# Mutating a minibinder against the heme exporter subunit CcmA

The target is CcmA, the ATP-binding protein of a heme ABC exporter from Alphaproteobacteria: MNTAPALIVEGLACARGGRLLFEGLDLRVEAGGAVQIEGRNGAGKSSLLRMLAGLLRPVAGRIDNPFRIGWAGHELALKPNMRLRDELTHWARLDGQSAAAVDAALAAFDLLPLAELPVGVLSSGQKHRAVLARAHASGAELWLLDEPGVGLDAASLDRLATAMRAHRANGGLVIAATHGDIGLDAPQKLMLA

The starting design is a 63-residue minibinder: MTLEEYAEIARNQMSVIAKQFGSEEAYKGVHKIMSDAKSGKITFDQAQDKNIELFEKLERERQ

Predicted complex (target, then binder):
Amino acid sequence: MNTAPALIVEGLACARGGRLLFEGLDLRVEAGGAVQIEGRNGAGKSSLLRMLAGLLRPVAGRIDNPFRIGWAGHELALKPNMRLRDELTHWARLDGQSAAAVDAALAAFDLLPLAELPVGVLSSGQKHRAVLARAHASGAELWLLDEPGVGLDAASLDRLATAMRAHRANGGLVIAATHGDIGLDAPQKLMLA
Amino acid sequence: MTLEEYAEIARNQMSVIAKQFGSEEAYKGVHKIMSDAKSGKITFDQAQDKNIELFEKLERERQ
């Protein structure tokens, strides 16, 4: 059988500022798979996500990523004077997604009632949900999530867990860097020292 | 690496940069790099390096 597409990482080594953060890292993730990256701040979690996105060159090893990336970084980088729906629609169109994808993402994160408000009037927690909704609306197979639970209350964490579960049920992949339980079902746990 | 593989890496890089920083500078920067690669002014490998440099520059400016 021809192998299904997979994210493959072999012998990966990461250095920042002349300091080796990790080496010899191997990882294989298939459709529906999930990875939870654990470790102290400074151990290389965000650096690993950047390497997977092609934005930090490894000092050794290789990455074969055949998937489009849906990115939710730790920054709340949303244009404050755009209506929330307009902000997400801008990104969804660049990702080749329809208005239906935007509405589904807003619904998934309980943002439909806020869709016509400028992003600037949203609370920090609402902005965190909006960044996750942008990744959801991207239609990307691989979600790269940097501390996606930070700033979310319990109800919002439950919505994130439900969204990740639904994404994976459709063959999507999730890789998340996190300290705590974000409701990611049965992930490969990847401890960085 | 095939041309399609380079294009997918560049597309992912551009998407992540634009979404991480959410600024006109990020958006315009990634489009310039892609335009230069498509016109042959730089190679796709050079475009990948420039995207990495752009990310680092924007990251420093936020700190």
């Amino acid at each position: 059988m021809n192998t299904a597409p997979a994210l493959i990482v072999e012998g990966l080594a990461c250095a920042r500022g002349g300091r080796l953060l990790f080496e010899g890292l191997d990882l294989r993730v298939e459709a529906g798979g999930a990875v939870q990256i654990e470790g102290r701040n400074g151990a290389g979690k965000s650096s690993l996500l950047r390497m997977l996105a092609g934005l930090l060159r490894p000092v050794a090893g290789r990455i074969d990523n055949p998937f489009r990336i849906g990115w939710a970084g730790h920054e709340l980088a949303l244009k404050p004077n755009m209506r929330l729906r307009d902000e997400l629609t801008h990104w969804a169109r660049l990702d080749g997604q329809s208005a239906a994808a935007v509405d589904a993402a807003l619904a998934a994160f309980d943002l439909l009632p806020l869709a016509e408000l400028p992003v600037g009037v949203l609370s920090s927690g609402q902005k965190h949900r909006a960044v996750l909704a942008r990744a959801h609306a991207s239609g990307a197979e691989l979600w790269l999530l940097d501390e996606p639970g930070v700033g979310l209350d319990a109800a919002s964490l439950d919505r994130l867990a439900t969204a990740m579960r639904a994404h994976r049920a459709n063959g999507g992949l999730v890789i998340a860097a996190t300290h705590g339980d974000i409701g990611l079902d049965a992930p490969q746990k990847l401890m960085l020292a | 690496m095939t041309l399609e593989e380079y294009a997918e890496i560049a597309r992912n890089q551009m998407s992540v940069i634009a979404k991480q920083f959410g600024s006109e500078e990020a958006y315009k920067g990634v489009h310039k790099i892609m335009s230069d690669a498509k016109s042959g002014k730089i190679t796709f490998d050079q475009a990948q390096d420039k995207n990495i440099e752009l990310f680092e520059k924007l990251e420093r400016e936020r700190q």

The site centres on the target's G54 and L55 loop, with A53, I69 and W71 nearby. Target residues P66 to R68 and a helical patch including W91, L94, D95 and R134 extend it, along with the charged R50, R57 and E75. Binder helix 1 supplies most of the starting interface, while helix 3 meets target R50, L55, R57 and E75. All structures and outcomes here are computed predictions, not assay results.

Each mutant is built on the best binder so far, called the working design. Mutations always refer to the binder.

## 1. R11P and Q13D

Binder R11 rests against target R68, while Q13 hydrogen-bonds to the target's G54 backbone and touches G54 and L55. The predicted affinity shows a large decline from the working design. P11 still meets R68, but D13 has no stable contact. Proline may disrupt helix 1, and aspartate may be costly to bury against a nonpolar loop, but the two effects cannot be separated.

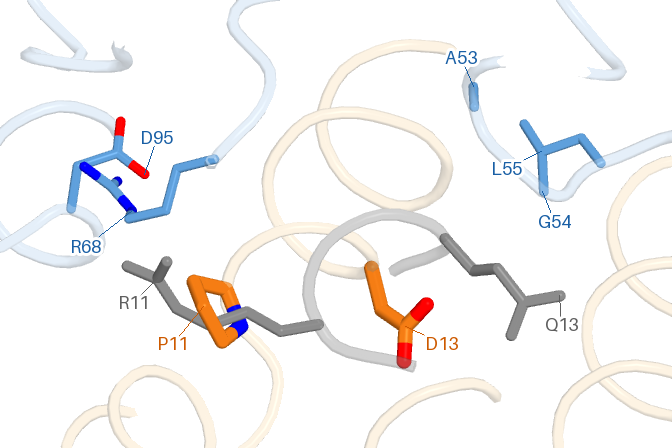
R11P and Q13D, with old side chains in gray, new ones in orange, and target A53, G54, L55, R68 and D95 in blue. Each close-up shows one of several predicted models, with close polar atoms joined by dashes; the discussion ignores those that don't recur across predictions.

## 2. Q20A

Binder Q20, on helix 1, hydrogen-bonds to target W71 and lies against E75. The Q20A variant is one to drop, as it is predicted to bind worse. Alanine only grazes target W71 and A77, and the missing hydrogen bond and shorter reach probably account for the loss.

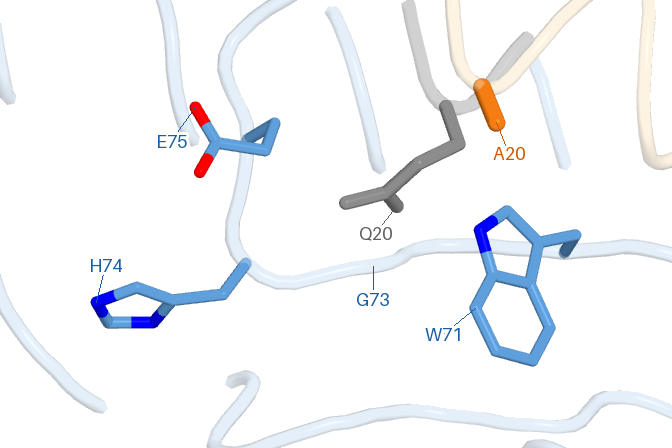
Q20A beside target W71, G73, H74 and E75.

## 3. D49E

On helix 3, binder D49 forms a salt bridge with target R57. Next to the working design, the D49E variant is modelled to bind about equally well. Glutamate keeps the bridge, so the flexible arginine seems to accommodate the extra length here. The mutation is not kept.

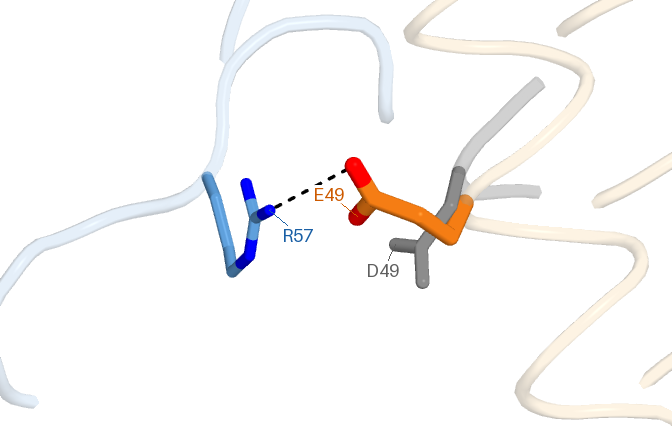
D49E with target R57.

## 4. Q13L

This mutation removes the amide through which binder Q13 bonds to the target's G54 backbone. The Q13L variant roughly keeps its predicted affinity. Leucine still covers target G54 and L55, and nonpolar contact may make up for the lost bond. The working design retains Q13.

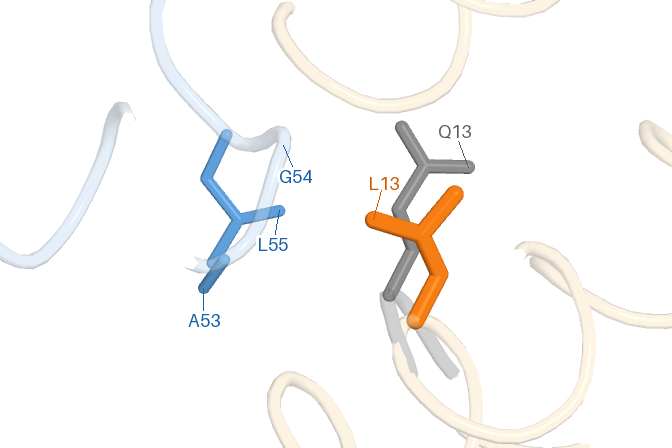
Q13L near target A53, G54 and L55.

## 5. Q13F

An aromatic ring now replaces the same glutamine against target G54 and L55. With the working design as the baseline, Q13F leaves computed affinity about level and is not adopted. The ring touches both loop residues, and binder Q48 picks up a hydrogen bond to the G54 backbone. The position appears to have room for a bulky neutral group.

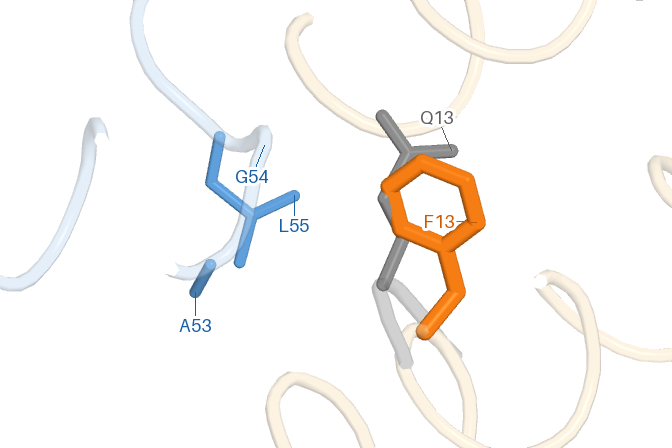
Q13F near target A53, G54 and L55.

## 6. R11Y and F55E

Binder R11 contacts target R68, and F55 on helix 3 lies over target R50 and L55. Predicted affinity for the pair falls far below that of the working design. Y11 finds no lasting partner, E55 hardly reaches the target, and binder N12 loses its bond to the target's F67 backbone. Trading a ring for a carboxylate beside a leucine is a plausible cause, though F55E is never tested alone.

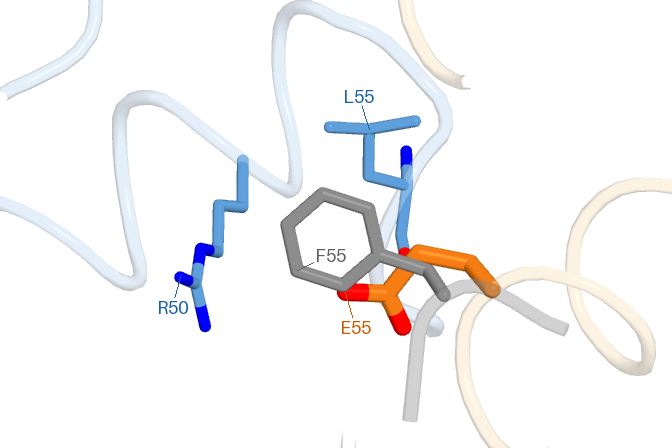
F55E with target R50 and L55.

## 7. Q13V and V16I

Binder Q13 sits on the target's G54 and L55 loop, and V16 nestles among target A53, L55 and W71. The double mutant brings no real gain or loss in predicted binding and is set aside. V13 still touches the loop. I16 keeps L55 and W71 but not A53, and binder I17 loses contact with L55. These nonpolar replacements seem tolerable without offering a better fit.

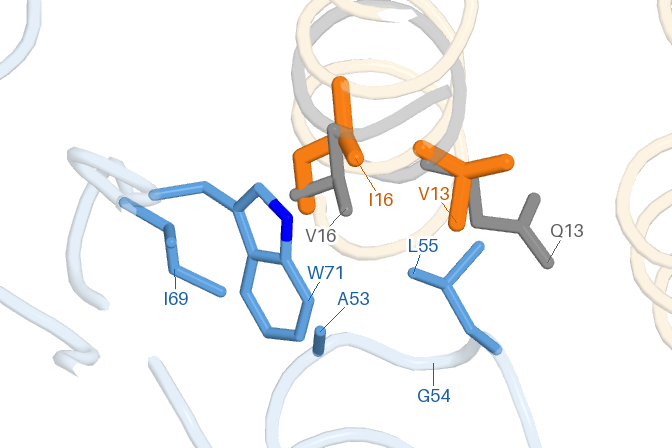
Q13V and V16I among target A53, G54, L55, I69 and W71.

## 8. K19L

Binder K19, on helix 1, leans on target W91 and R134, forms a salt bridge with D95, and bonds to R134 through its own backbone. Next to the working design, K19L is expected to bind about as well. Leucine gives up the bridge, keeps the rest and adds target W71, so extra packing may offset the lost charge pair. K19 stays.

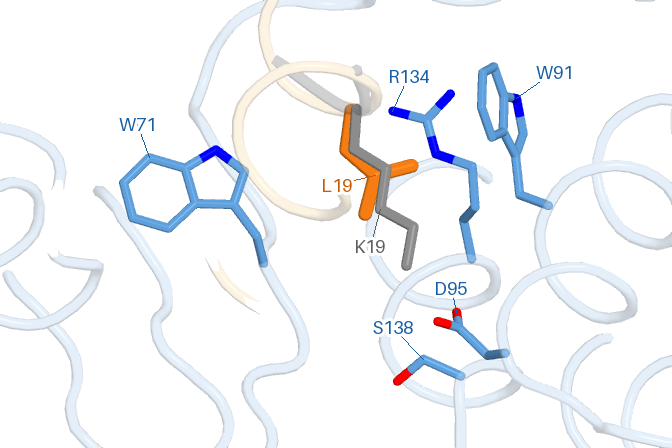
K19L among target W71, W91, D95, R134 and S138.

## 9. Y27F

Binder Y27, on helix 2, only brushes target L94. The Y27F variant gains predicted affinity and becomes the working design. F27 settles against L94, and removing the hydroxyl probably makes the ring easier to bury. Tyrosine also reaches L94 in several earlier mutants without a benefit, so contact alone is unlikely to be the whole explanation.

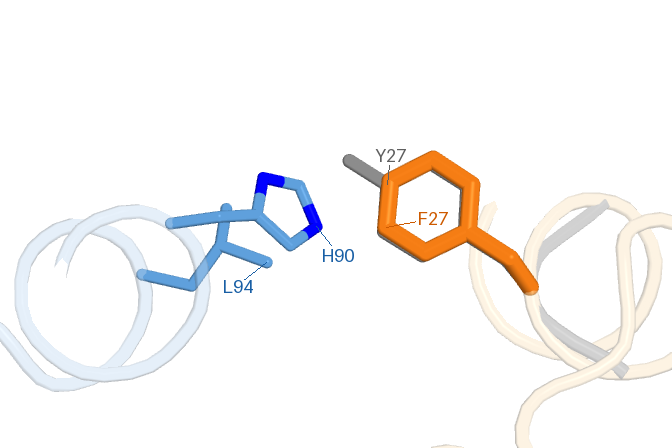
Y27F beside target H90 and L94.

## 10. Q13L and D49E

In the new working design, binder Q13 bonds to the target's G54 backbone and touches L55, while D49 pairs with target R57. Against this baseline, Q13L with D49E sharply lowers predicted affinity. L13 touches only G54, and E49 has almost let go of R57.

Each mutation is neutral alone in the starting design. Loosening both contacts together may be too much, but F27 is also present now, so the cause is uncertain.

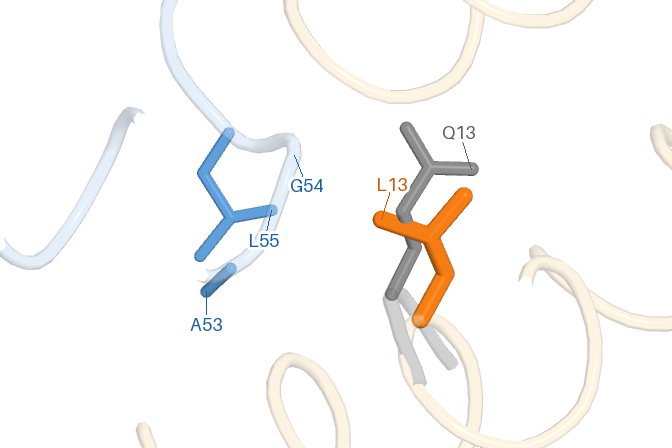
Q13L with target A53, G54 and L55.

## 11. N12Y and F55R

Binder N12, on helix 1, hydrogen-bonds to the target backbone at F67 and I69 and touches R68 and I69. Binder F55 covers target R50 and L55. The affinity prediction is a steep decline from the working design. The mutant cannot be placed reliably on the target, so its contacts are unknown. Tyrosine may not fit where the small amide does, and arginine may repel R50.

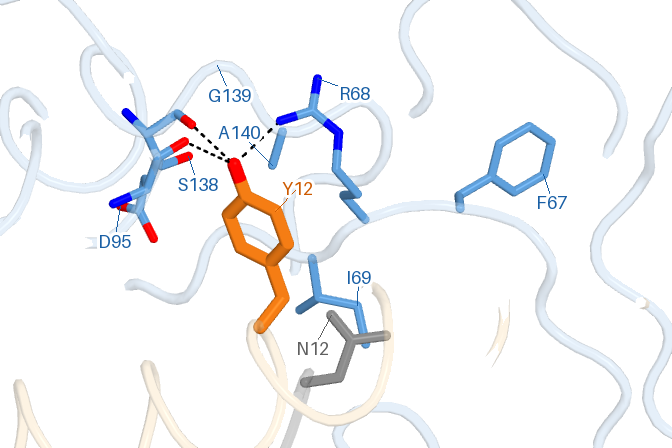
N12Y with target residues including F67, R68, I69 and D95.

## 12. I17A

Binder I17, on helix 1, presses against target L55. The I17A variant is a clear drop, predicted to bind far worse. Alanine scarcely reaches L55, and its neighbours slip too: binder Q13 leaves L55, V16 leaves target A53, and N12 loses its bond to target F67. The isoleucine's bulk probably helps seat the whole helix.

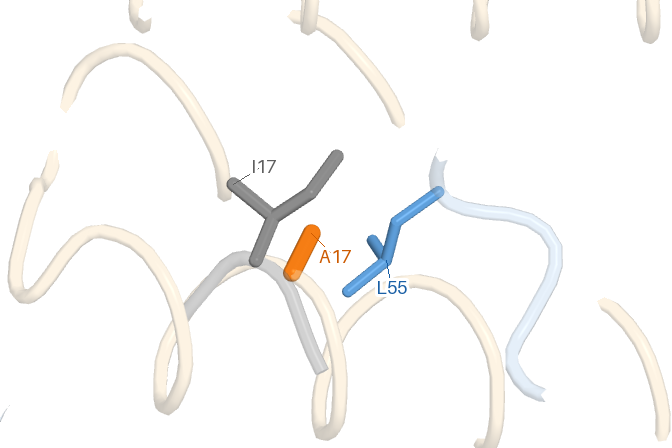
I17A with target L55.

## 13. E8L and Q20E

On helix 1, binder E8 has no consistent target contact, and Q20 hydrogen-bonds to target W71. Next to the working design, this variant is predicted to bind better, and both mutations are carried forward. L8 lies along target P66, F67 and R68, while E20 keeps the W71 bond and touches target E75. The added nonpolar contact is an appealing explanation, but neither mutation is tested alone.

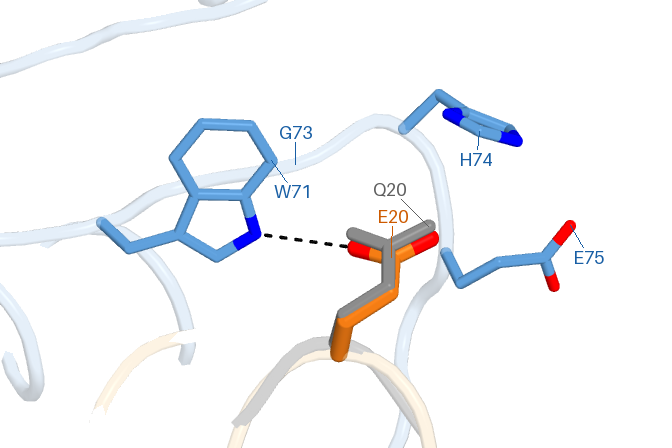
Q20E beside target W71, G73, H74 and E75.

## 14. Q46E

Binder Q46 is on helix 3 and makes no regular contact with the target. The Q46E variant keeps about the same modelled affinity and is not retained. E46 also stays off the interface, which fits the result. A salt bridge appears between binder E59 and target R16 without evident benefit.

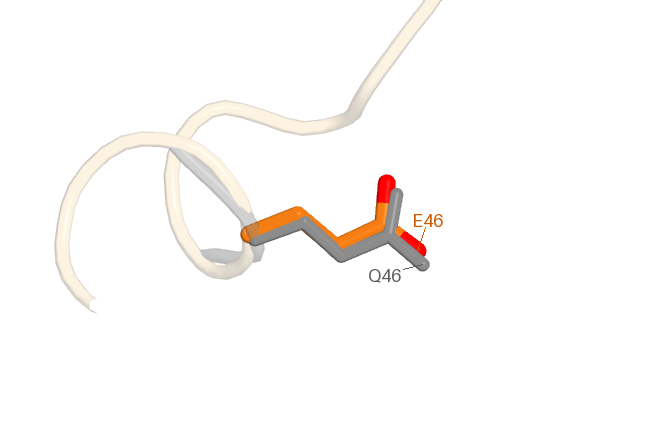
Q46E, with no target residue close enough to draw.

## 15. Y6K

Binder Y6, early in helix 1, also lacks a steady partner on the target. With the working design as the baseline, Y6K raises predicted affinity and is kept. K6 makes no stable contact either. Elsewhere, binder Q13 now rests on target G54, F27 reaches target H90, and E20 sits close to the like-charged target E75. The effect may be indirect, and the contacts do not clearly explain it.

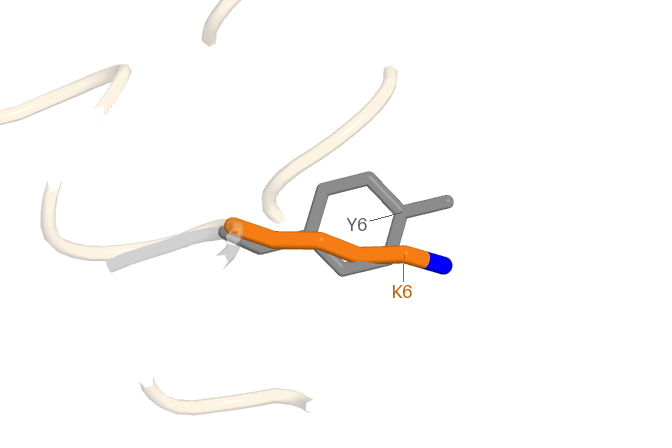
Y6K, with no target residue near enough to show.

## 16. R11Y and S15N

By now binder R11 has no persistent contact, and S15, also on helix 1, only skims target I69 and D95. Computed affinity shows no real departure from the working design, so neither mutation is kept. Y11 lies against target R68, and N15 hydrogen-bonds to D95. These new contacts may only repay the cost of displacing water.

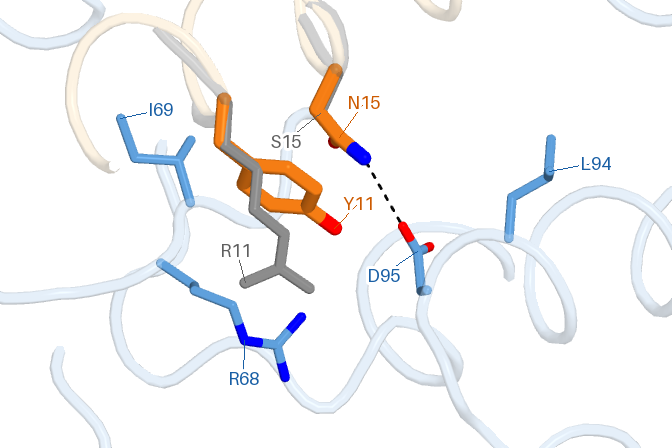
R11Y and S15N with target R68, I69, L94 and D95.

## 17. N12I

Binder N12 still bonds to the target's F67 and I69 backbone and touches R68 and I69. The N12I variant is dropped, with far weaker predicted binding. Isoleucine meets target A53 and I69, but its side chain cannot hydrogen-bond, and binder L8 comes away from F67 and R68. The amide probably holds this end of helix 1 in register, which also fits the mutant containing N12Y.

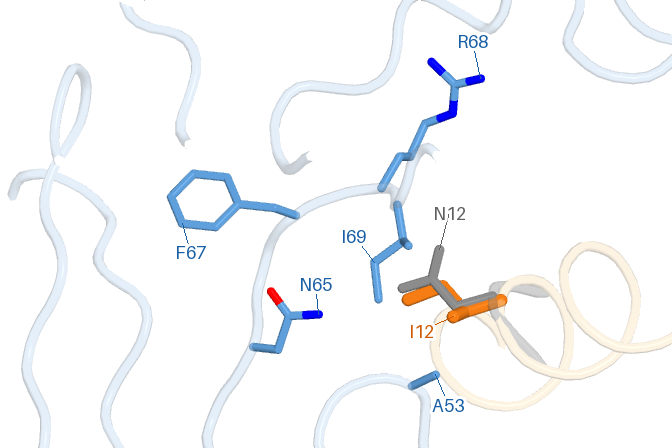
N12I among target A53, N65, F67, R68 and I69.

## 18. Q13K

Binder Q13 bonds to the target's G54 backbone and lies against G54 and L55. Next to the working design, the Q13K variant is predicted to bind much worse. Lysine keeps the hydrogen bond but loses the packing, and binder F27 leaves target H90. Together with the earlier mutants, this suggests that covering the loop with an uncharged side chain matters more than the bond itself.

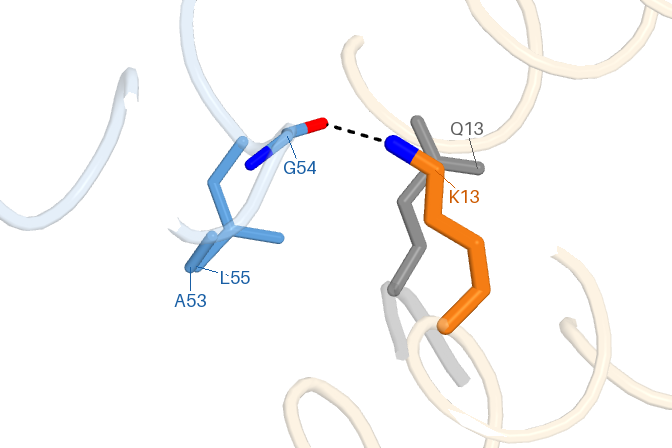
Q13K near target A53, G54 and L55.

## What CcmA wants from a binder

The best design of the series carries Y6K, E8L, Q20E and Y27F, and is predicted to bind far better than the start, with a confidently modelled interface.

Its sequence is: MTLEEKALIARNQMSVIAKEFGSEEAFKGVHKIMSDAKSGKITFDQAQDKNIELFEKLERERQ

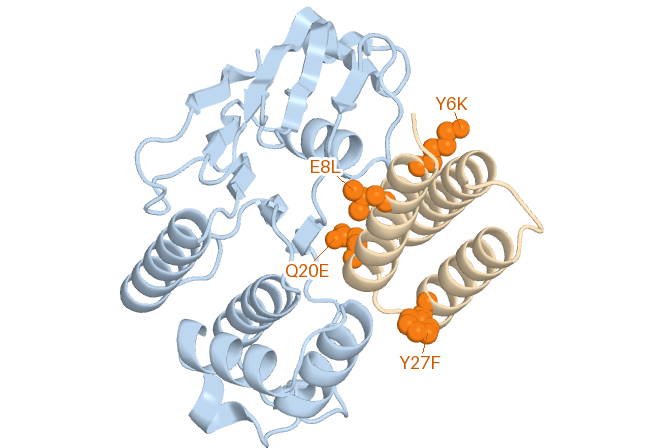
The whole final complex, with the target in pale blue, the binder in pale orange, and side chains that differ from the start as orange spheres.

The predictions favor asparagine at binder position 12, bonded to the target's F67 and I69 backbone, and nonpolar cover for target L55 from binder V16, I17, I52 and F55. They favor an uncharged residue at 13 that lies on both G54 and L55, and a side chain at 20 that can hydrogen-bond to target W71.

At the edges, they prefer phenylalanine to tyrosine at binder position 27, against target L94. Leucine at 8, along target P66 to R68, is favored together with E20, and lysine at 6 helps for unclear reasons. Position 19 accepts lysine or leucine against target W91 and R134. Binder D49, E59 and R62 pair with target R57, R50 and E75 respectively, though the value of each bridge is not isolated.

The predictions argue against replacing N12, shrinking I17 or Q20 to alanine, or putting a charge at 13. Proline at 11 and a charge at 55 also look risky, on evidence from double mutants only. Mutations that look neutral separately still need checking together, in the current working design.